Biochemist: A tryptophan stands out among the helical residues of this site on our target, a CMP/dCMP-type deaminase domain-containing protein from Acinetobacter.

The target sequence is: MITTKHIAMYVAEQIARKSNCQKRKVAFVVFNQHRILAAGVNQHSEDMPCKCVTGIHDQHVKHAEIAVLERNTFRPEDEAQAVVTYAPCLNCADRISQSNIHAVYIKHTKHVLGINHLTQQSIDTHQEWLTPMQRVQAAWLAKNMKLADCERFLL

The starting minibinder, 69 residues long, is: QDENEPYDPERAERDARQIIDLIEILGDSGRPDRDAAFTRAFLRLLARTGGNFSNRSYRELLAVARALA

Predicted structure:
């Protein structure tokens, strides 16, 4: 059964391909039960080459979470949730905890410090990995907006 | 047709990616008749398989998407 978190993760996977970072392409998408509220990807600053390919930490990379949260404010009544393609770092997790986001779904969960921080802040935190079937369903729903047909996908 | 073909998850991923690309084309085309035709084929396949897609299921859906794009 596909839900709004699956659609949001699908969107995150698609827009992550737009990142100009060569090592790791990250997307962060804020949503609720009705729509996507905000989205962003990690960005290398301007026209400078990405140093991540060389294995050197590139301090010119803005994290996807920060790119979204610095430009968007969410209220408790928005009932905001988020998906992110990679586990947030501790700084990003702290910023998420201050943003009225009550749940976070994460595809790649290797790094645990941010996950632990979110959990300590009582944010509902889970891994979310789409199957090929869920991805096709999400793509179809995202493009066609056939809400009346969504009940047939709730098998 | 669902004879002992071992499931190949990498092929399923590749076929699903192509289907997804074509869904985007169909949605951007301004052709609601083609979107509706794809929707009918997709729902029919879901009902027939119970949502348990084999590699053949993905190939069948991909063929429909290609024909409609």
């Amino acid at each position: 059964m596909i839900t709004t978190k699956h659609i949001a993760m699908y969107v995150a996977e698609q827009i992550a391909r737009k990142s100009n970072c060569q090592k790791r392409k990250v997307a962060f998408v804020v949503f609720n039960q009705h729509r996507i509220l905000a989205a962003g990807v990690n960005q290398h600053s301007e026209d400078m080459p990405c140093k991540c390919v060389t294995g050197i930490h590139d301090q010119h990379v803005k994290h996807a979470e920060i790119a979204v949260l610095e430009r968007n404010t969410f209220r408790p009544e928005d009932e905001a949730q988020a998906v992110v393609t990679y586990a947030p770092c501790l700084n990003c997790a702290d910023r998420i905890s201050q943003s009225n986001i009550h749940a976070v779904y994460i595809k790649h969960t290797k790094h645990v410090l941010g996950i632990n921080h979110l959990t300590q802040q009582s944010i509902d935190t889970h891994q979310e990995w789409l199957t090929p079937m869920q991805r096709v369903q999400a793509a179809w729903l995202a493009k066609n907006m056939k809400l009346a047909d969504c009940e047939r996908f709730l098998l | 047709q669902d004879e002992n073909e071992p499931y190949d998850p990498e092929r399923a991923e590749r076929d699903a990616r192509q289907i997804i690309d074509l869904i985007e084309i169909l949605g951007d085309s301004g052709r609601p008749d083609r979107d509706a035709a794809f929707t009918r084929a997709f729902l029919r396949l879901l009902a027939r398989t119970g949502g348990n897609f084999s590699n053949r299921s993905y190939r069948e859906l991909l063929a429909v998407a290609r024909a409609l794009a």

How do they fit together?

Structural biologist: All structures and binding outcomes here are computational estimates, and none has been measured. That tryptophan, the target's W140, meets the binder's I23, F38, T39 and F42. Nearby, the target's P132, M133, V136 and A139 offer more nonpolar surface, while its R135 and K143 pair with acidic residues on the binder's first helix.

Biochemist: Would the I20A variant bind better or worse than the starting design?

Structural biologist: Worse, by prediction. I20, on helix 1, rests against the target's R135, V136 and A139. With alanine, no reliable arrangement of the complex emerges. A methyl group may cover too little of that patch in this version of the binder.

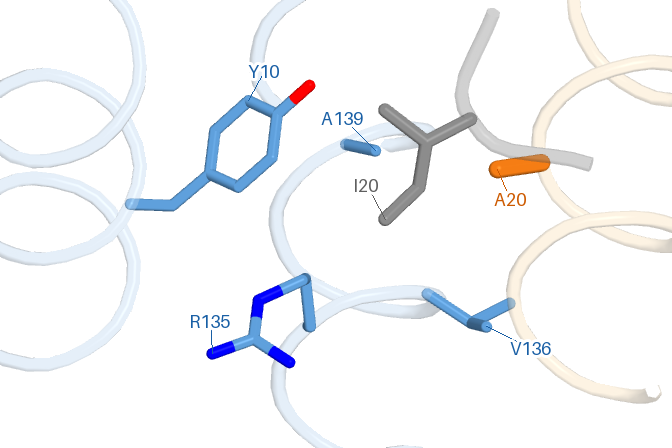
I20A beside target Y10, R135, V136 and A139, with the old side chain gray, the new one orange and target residues blue. Each close-up shows one of several predicted models, with close polar atoms joined by dashes; some don't hold up in repeat predictions, and the text doesn't count them.

Biochemist: So if I introduce L61R, does binding go down?

Structural biologist: Yes, predicted binding drops. L61, on helix 3, only grazes the target's V136, and the variant cannot be placed with confidence. So slight a contact explains little; perhaps leucine helps hold the binder's own helices together.

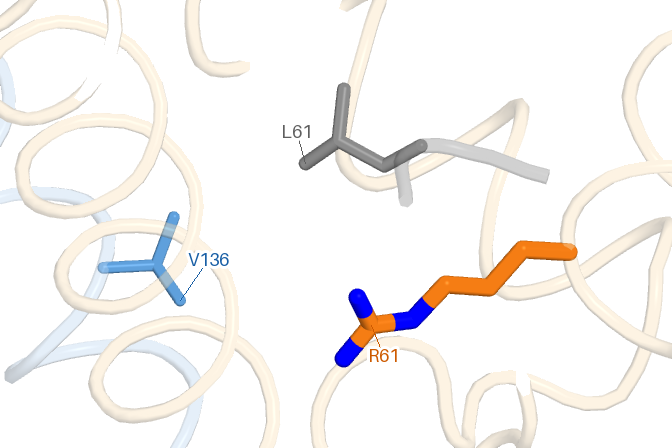
L61R laid onto the earlier design's pose, near target V136.

Biochemist: My colleague thinks D28E binds more poorly than the running best. Is that true?

Structural biologist: No, predicted binding is comparable, and D28 stays. This helix 1 aspartate forms a salt bridge with the target's K143. Glutamate keeps the charge on a longer arm, which may suffice, though the modelled complex is too uncertain to confirm the bridge.

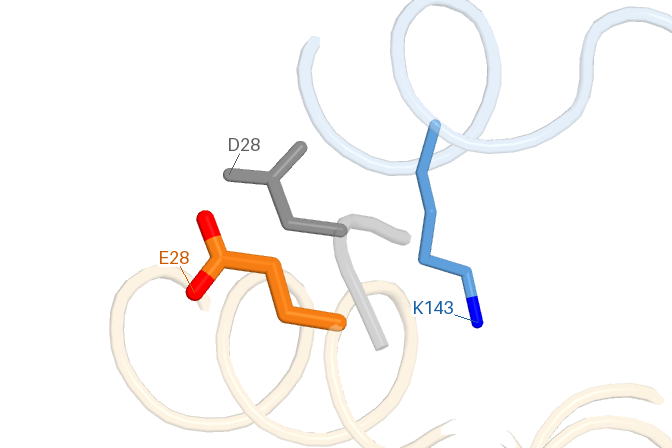
D28E beside target K143.

Biochemist: Would I20W bind better or worse than the running best?

Structural biologist: It is predicted to bind worse. Isoleucine's fit against the target's R135, V136 and A139 gives way to an uncertain pose. The indole ring may be too bulky for that space.

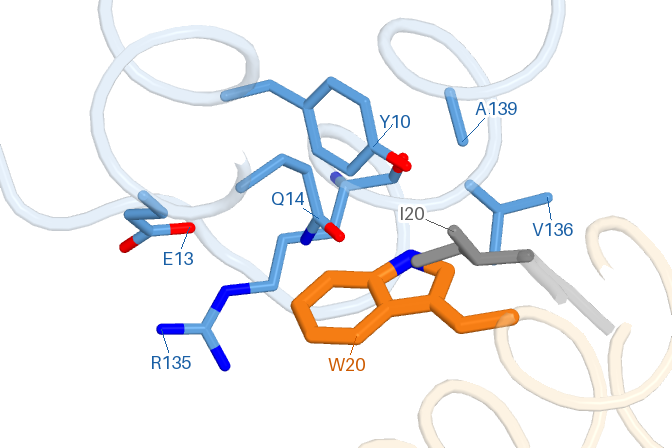
I20W among target Y10, E13, Q14, R135, V136 and A139.

Biochemist: And if I introduce I20Q, does binding go down?

Structural biologist: Yes, computed binding falls, and the binder has no dependable placement. Glutamine is nearer isoleucine's size, but its amide would probably find few hydrogen-bond partners against the target's V136 and A139.

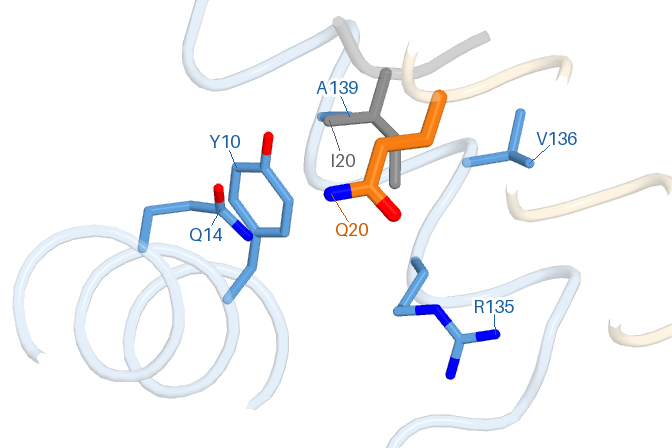
I20Q among target Y10, Q14, R135, V136 and A139.

Biochemist: Is L61K a poorer binder, as my colleague suspects?

Structural biologist: Yes, the prediction agrees, so the starting design remains the running best. Leucine's marginal contact with the target's V136 is replaced by an unresolved interface. Since lysine and arginine both fare worse, I infer that this position dislikes a long, positively charged side chain.

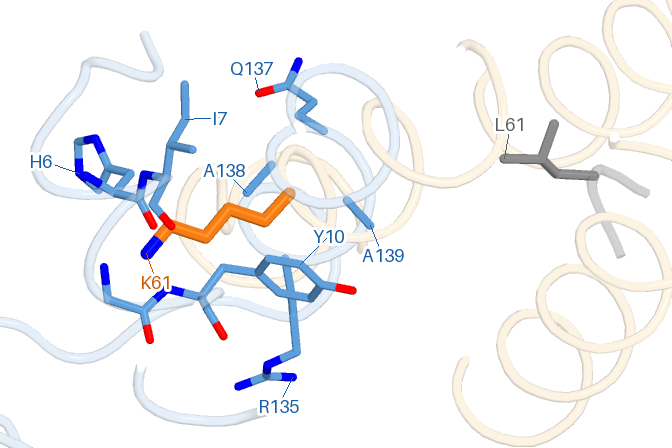
L61K laid onto the earlier design's pose, with target residues including Y10, R135, Q137 and A139.

Biochemist: Would L43Y bind better or worse than the running best?

Structural biologist: Far better in the prediction, and it becomes the running best. L43, on helix 2, lies against the target's F153, whereas tyrosine has no consistent target partner. The binder's E24 also loses its packing against target K143, and its F42 against target W140. These contacts do not explain the gain.

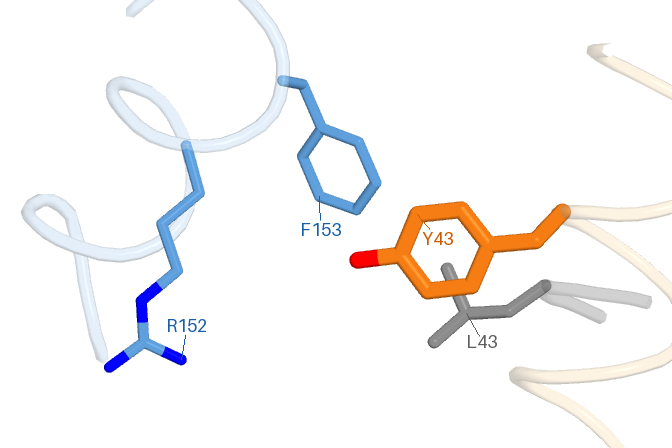
L43Y near target R152 and F153.

Biochemist: With Y43 in place, if I introduce F53S, does binding go down?

Structural biologist: Yes, predicted binding drops sharply. F53 reaches from a binder loop to cover the target's M133, which serine scarcely reaches. Aromatic rings sit well against methionine's sulfur-containing side chain, so the loss of that cover is the likely cost.

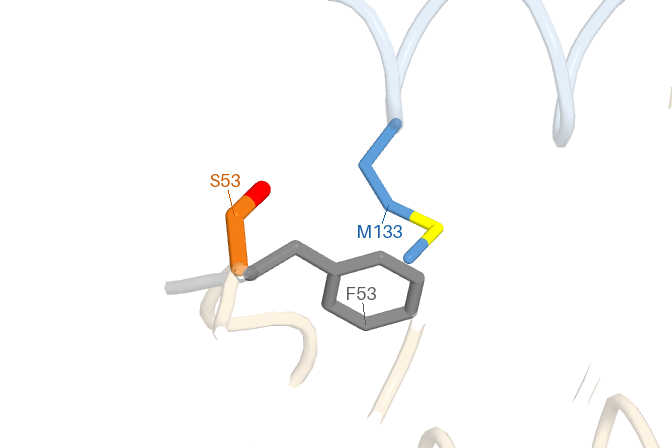
F53S beside target M133.

Biochemist: My colleague expects F42E to bind more poorly than the running best. What is your opinion?

Structural biologist: It is predicted to bind far more poorly. F42, on helix 2, spans the target's M133, V136 and Q137 in the running best. The glutamate variant has no trustworthy pose, plausibly because burying a charge on this largely nonpolar surface is expensive.

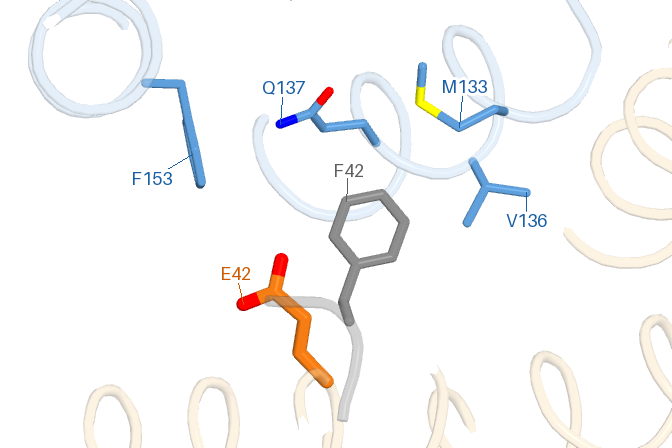
F42E laid onto the earlier design's pose, with target M133, V136, Q137 and F153.

Biochemist: Would Y58F bind better or worse?

Structural biologist: Worse, as modelled. Y58, on helix 3, sits against the target's P132 and M133 and hydrogen-bonds to the M133 backbone. Phenylalanine keeps both packing contacts but lacks the hydroxyl, which points to the lost hydrogen bond as the cause.

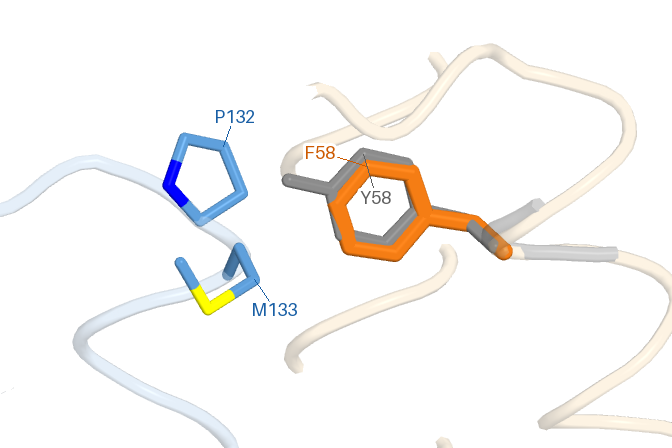
Y58F beside target P132 and M133.

Biochemist: If I introduce I23V, does binding fall?

Structural biologist: Yes, steeply in the prediction. I23, on helix 1, touches the target's W140 and K143, while valine retains only W140. Valine is just one carbon smaller, so reach seems to matter here, though its weaker preference for helices could contribute.

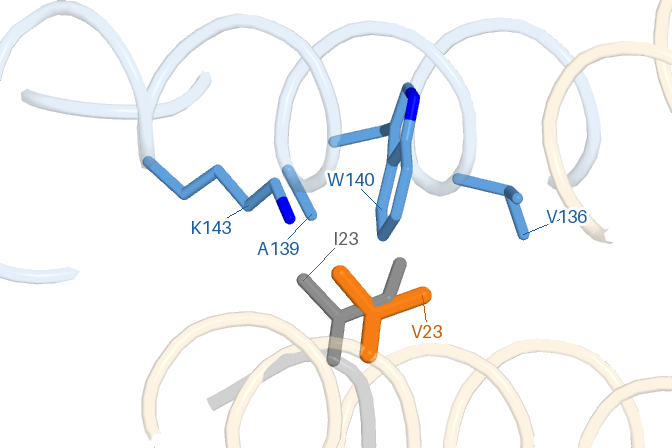
I23V among target V136, A139, W140 and K143.

Biochemist: Is it true, as my colleague thinks, that G51I binds more poorly?

Structural biologist: Yes, computed binding is much weaker. The binder's G51 lies in a loop and just brushes the target's M133; with isoleucine, the docking is uncertain. Glycine allows backbone turns that branched residues resist, so the loop may be distorted or crowded.

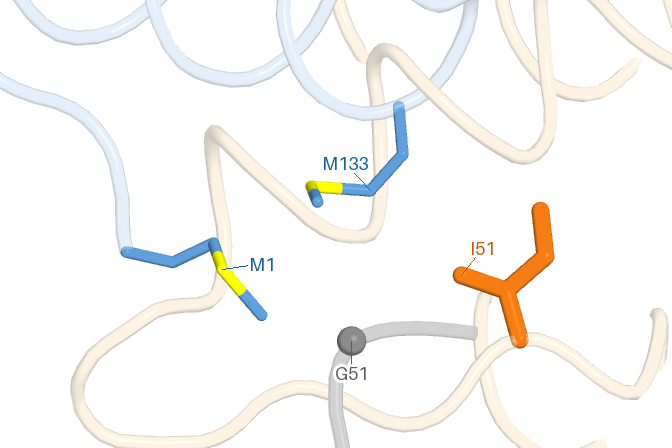
G51I laid onto the earlier design's pose, near target M1 and M133.

Biochemist: Would F38L bind better or worse than the running best?

Structural biologist: Far worse, by prediction. F38, on helix 2, leans on the target's W140, and the leucine variant yields no convincing complex. Leucine is still hydrophobic, which suggests that the ring's size or flat shape matters.

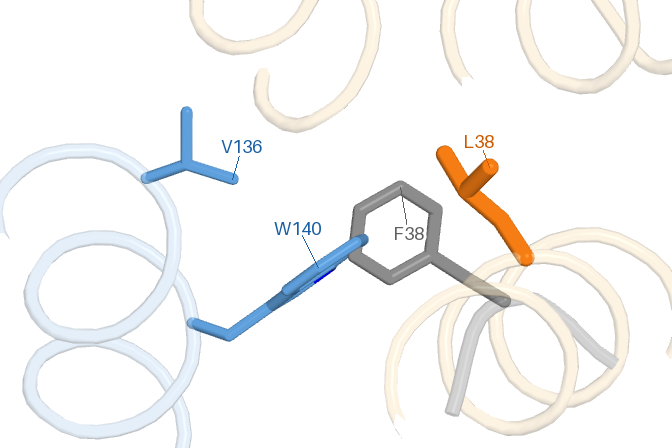
F38L beside target V136 and W140.

Biochemist: And with F38Y, does binding go down?

Structural biologist: Yes, the predicted drop is again large, and the contact with target W140 can no longer be modelled reliably. Tyrosine keeps the ring but adds a hydroxyl that may lack room or a partner. Both substitutions fit a snug, nonpolar space suited to phenylalanine.

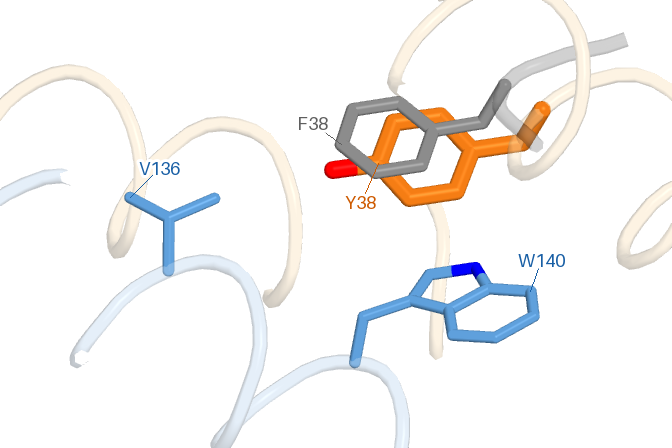
F38Y laid onto the earlier design's pose, beside target V136 and W140.

Biochemist: My colleague thinks D35W binds more poorly than the running best. Do you agree?

Structural biologist: No, it is predicted to bind more strongly, and it joins L43Y in the running best. D35, on helix 2, only skims the target's W140 and N144. Tryptophan lies against W140, K143 and N144 and hydrogen-bonds to N144. Elsewhere, binder E24 and F42 regain their packing on target K143 and W140 respectively, while binder I23 loses K143. The indole probably helps by supplying both a broad surface and a hydrogen-bond donor.

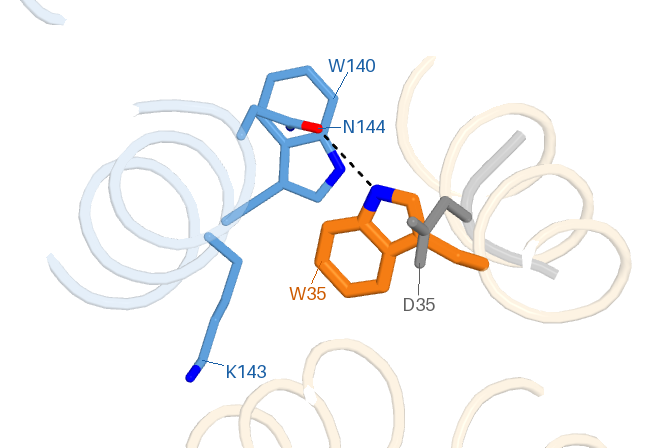
D35W beside target W140, K143 and N144.

Biochemist: Would R11E bind better or worse than that design?

Structural biologist: Neither; predicted binding is about the same, so R11 stays. At this helix 1 position, neither arginine nor glutamate keeps in touch with the target, which probably explains why reversing the charge matters so little.

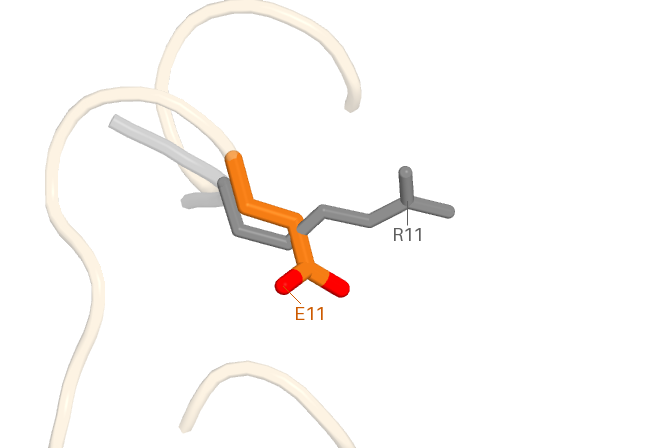
R11E on the binder, with no target residue close enough to be drawn.

Biochemist: If I introduce I20A now, alongside W35 and Y43, does binding go down?

Structural biologist: No, predicted binding goes up, and A20 is carried forward. Isoleucine touches the target's R135, V136 and A139, whereas alanine touches its Y10 and R135. The binder's R17 now rests on target R135, its D21 forms a salt bridge with the target's own R17, and its E24 hydrogen-bonds to target Y10. A smaller side chain may let helix 1 settle toward these partners. The same substitution fares worse in the starting design, so its effect evidently depends on W35, Y43 or both.

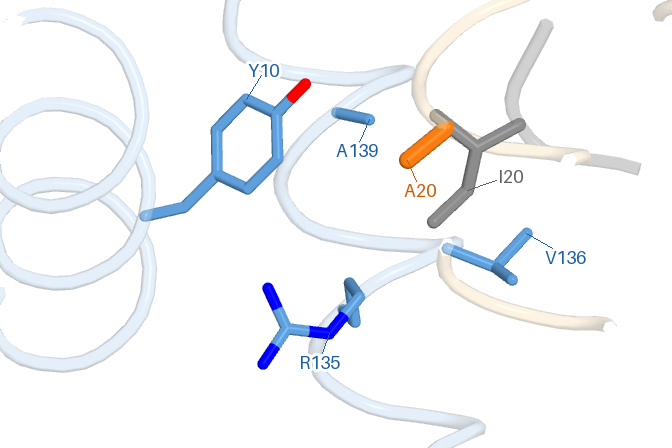
I20A beside target Y10, R135, V136 and A139.

Biochemist: Is D21N poorer than this running best, as my colleague believes?

Structural biologist: Yes, far poorer in the prediction. D21, on helix 1, pairs with the target's R17, and the asparagine variant has no well-defined placement. Asparagine has nearly the same shape without the charge, so the salt bridge is probably important.

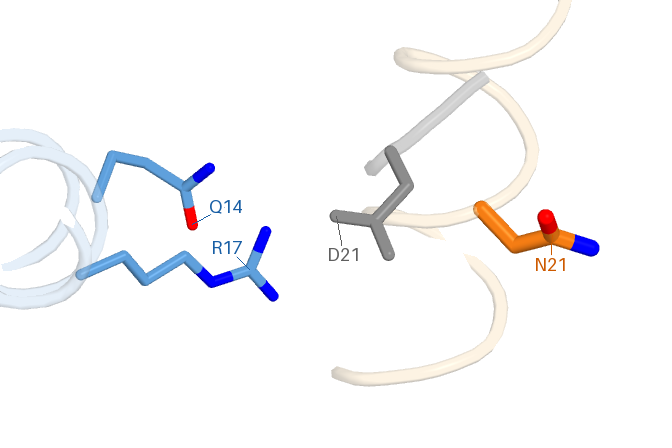
D21N laid onto the earlier design's pose, near target Q14 and R17.

Biochemist: Would F53Y bind better or worse than the running best?

Structural biologist: Far worse, as computed. The loop phenylalanine sits on the target's M133, but with tyrosine the binding geometry is doubtful. Taken with serine, this suggests that the position needs bulk and tolerates a hydroxyl poorly.

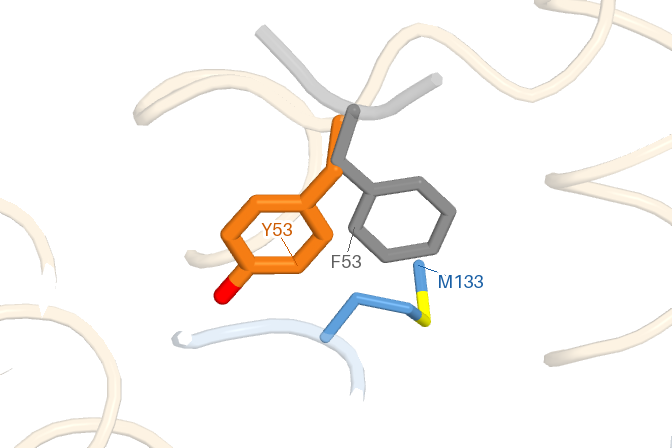
F53Y laid onto the earlier design's pose, beside target M133.

Biochemist: Which design ranks best overall?

Structural biologist: The one carrying I20A, D35W and L43Y, which has a confidently modelled interface and is predicted to bind far better than the start.

Its sequence is: QDENEPYDPERAERDARQIADLIEILGDSGRPDRWAAFTRAFYRLLARTGGNFSNRSYRELLAVARALA

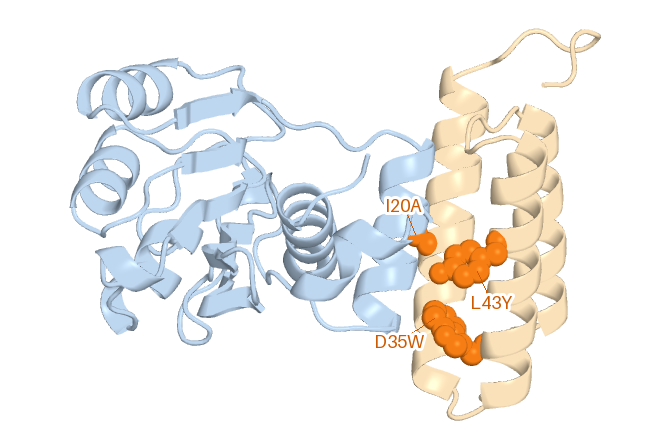
The whole final complex, with the target pale blue, the binder pale orange and the side chains that differ from the start as orange spheres.

Biochemist: So what does this target want from a binder?

Structural biologist: The predictions favor close, largely nonpolar packing around the target's W140. The binder supplies isoleucine at 23, phenylalanine at 38 and 42, a hydrogen bond from T39, and tryptophan at 35, which also bonds to target N144. Tyrosine is favored at 43 and touches W140 in the final model, although the source of its benefit is unclear. At the target's M133, they favor phenylalanine at binder position 53 and tyrosine at 58 to bond with the backbone.

Around that core, the modelled partners are acidic: binder D21 for target R17, and binder E24 and D28 for target K143. Alanine is favored at 20 with W35 and Y43 present, and isoleucine in the starting context.

On the binder, the predictions argue against shortening I23, neutralizing D21, putting a negative charge at 42 or a positive one at 61, and replacing G51 with a bulky, branched residue. Even similar aromatics are not interchangeable: the hydroxyl is favored at 58 and best avoided at 38 and 53.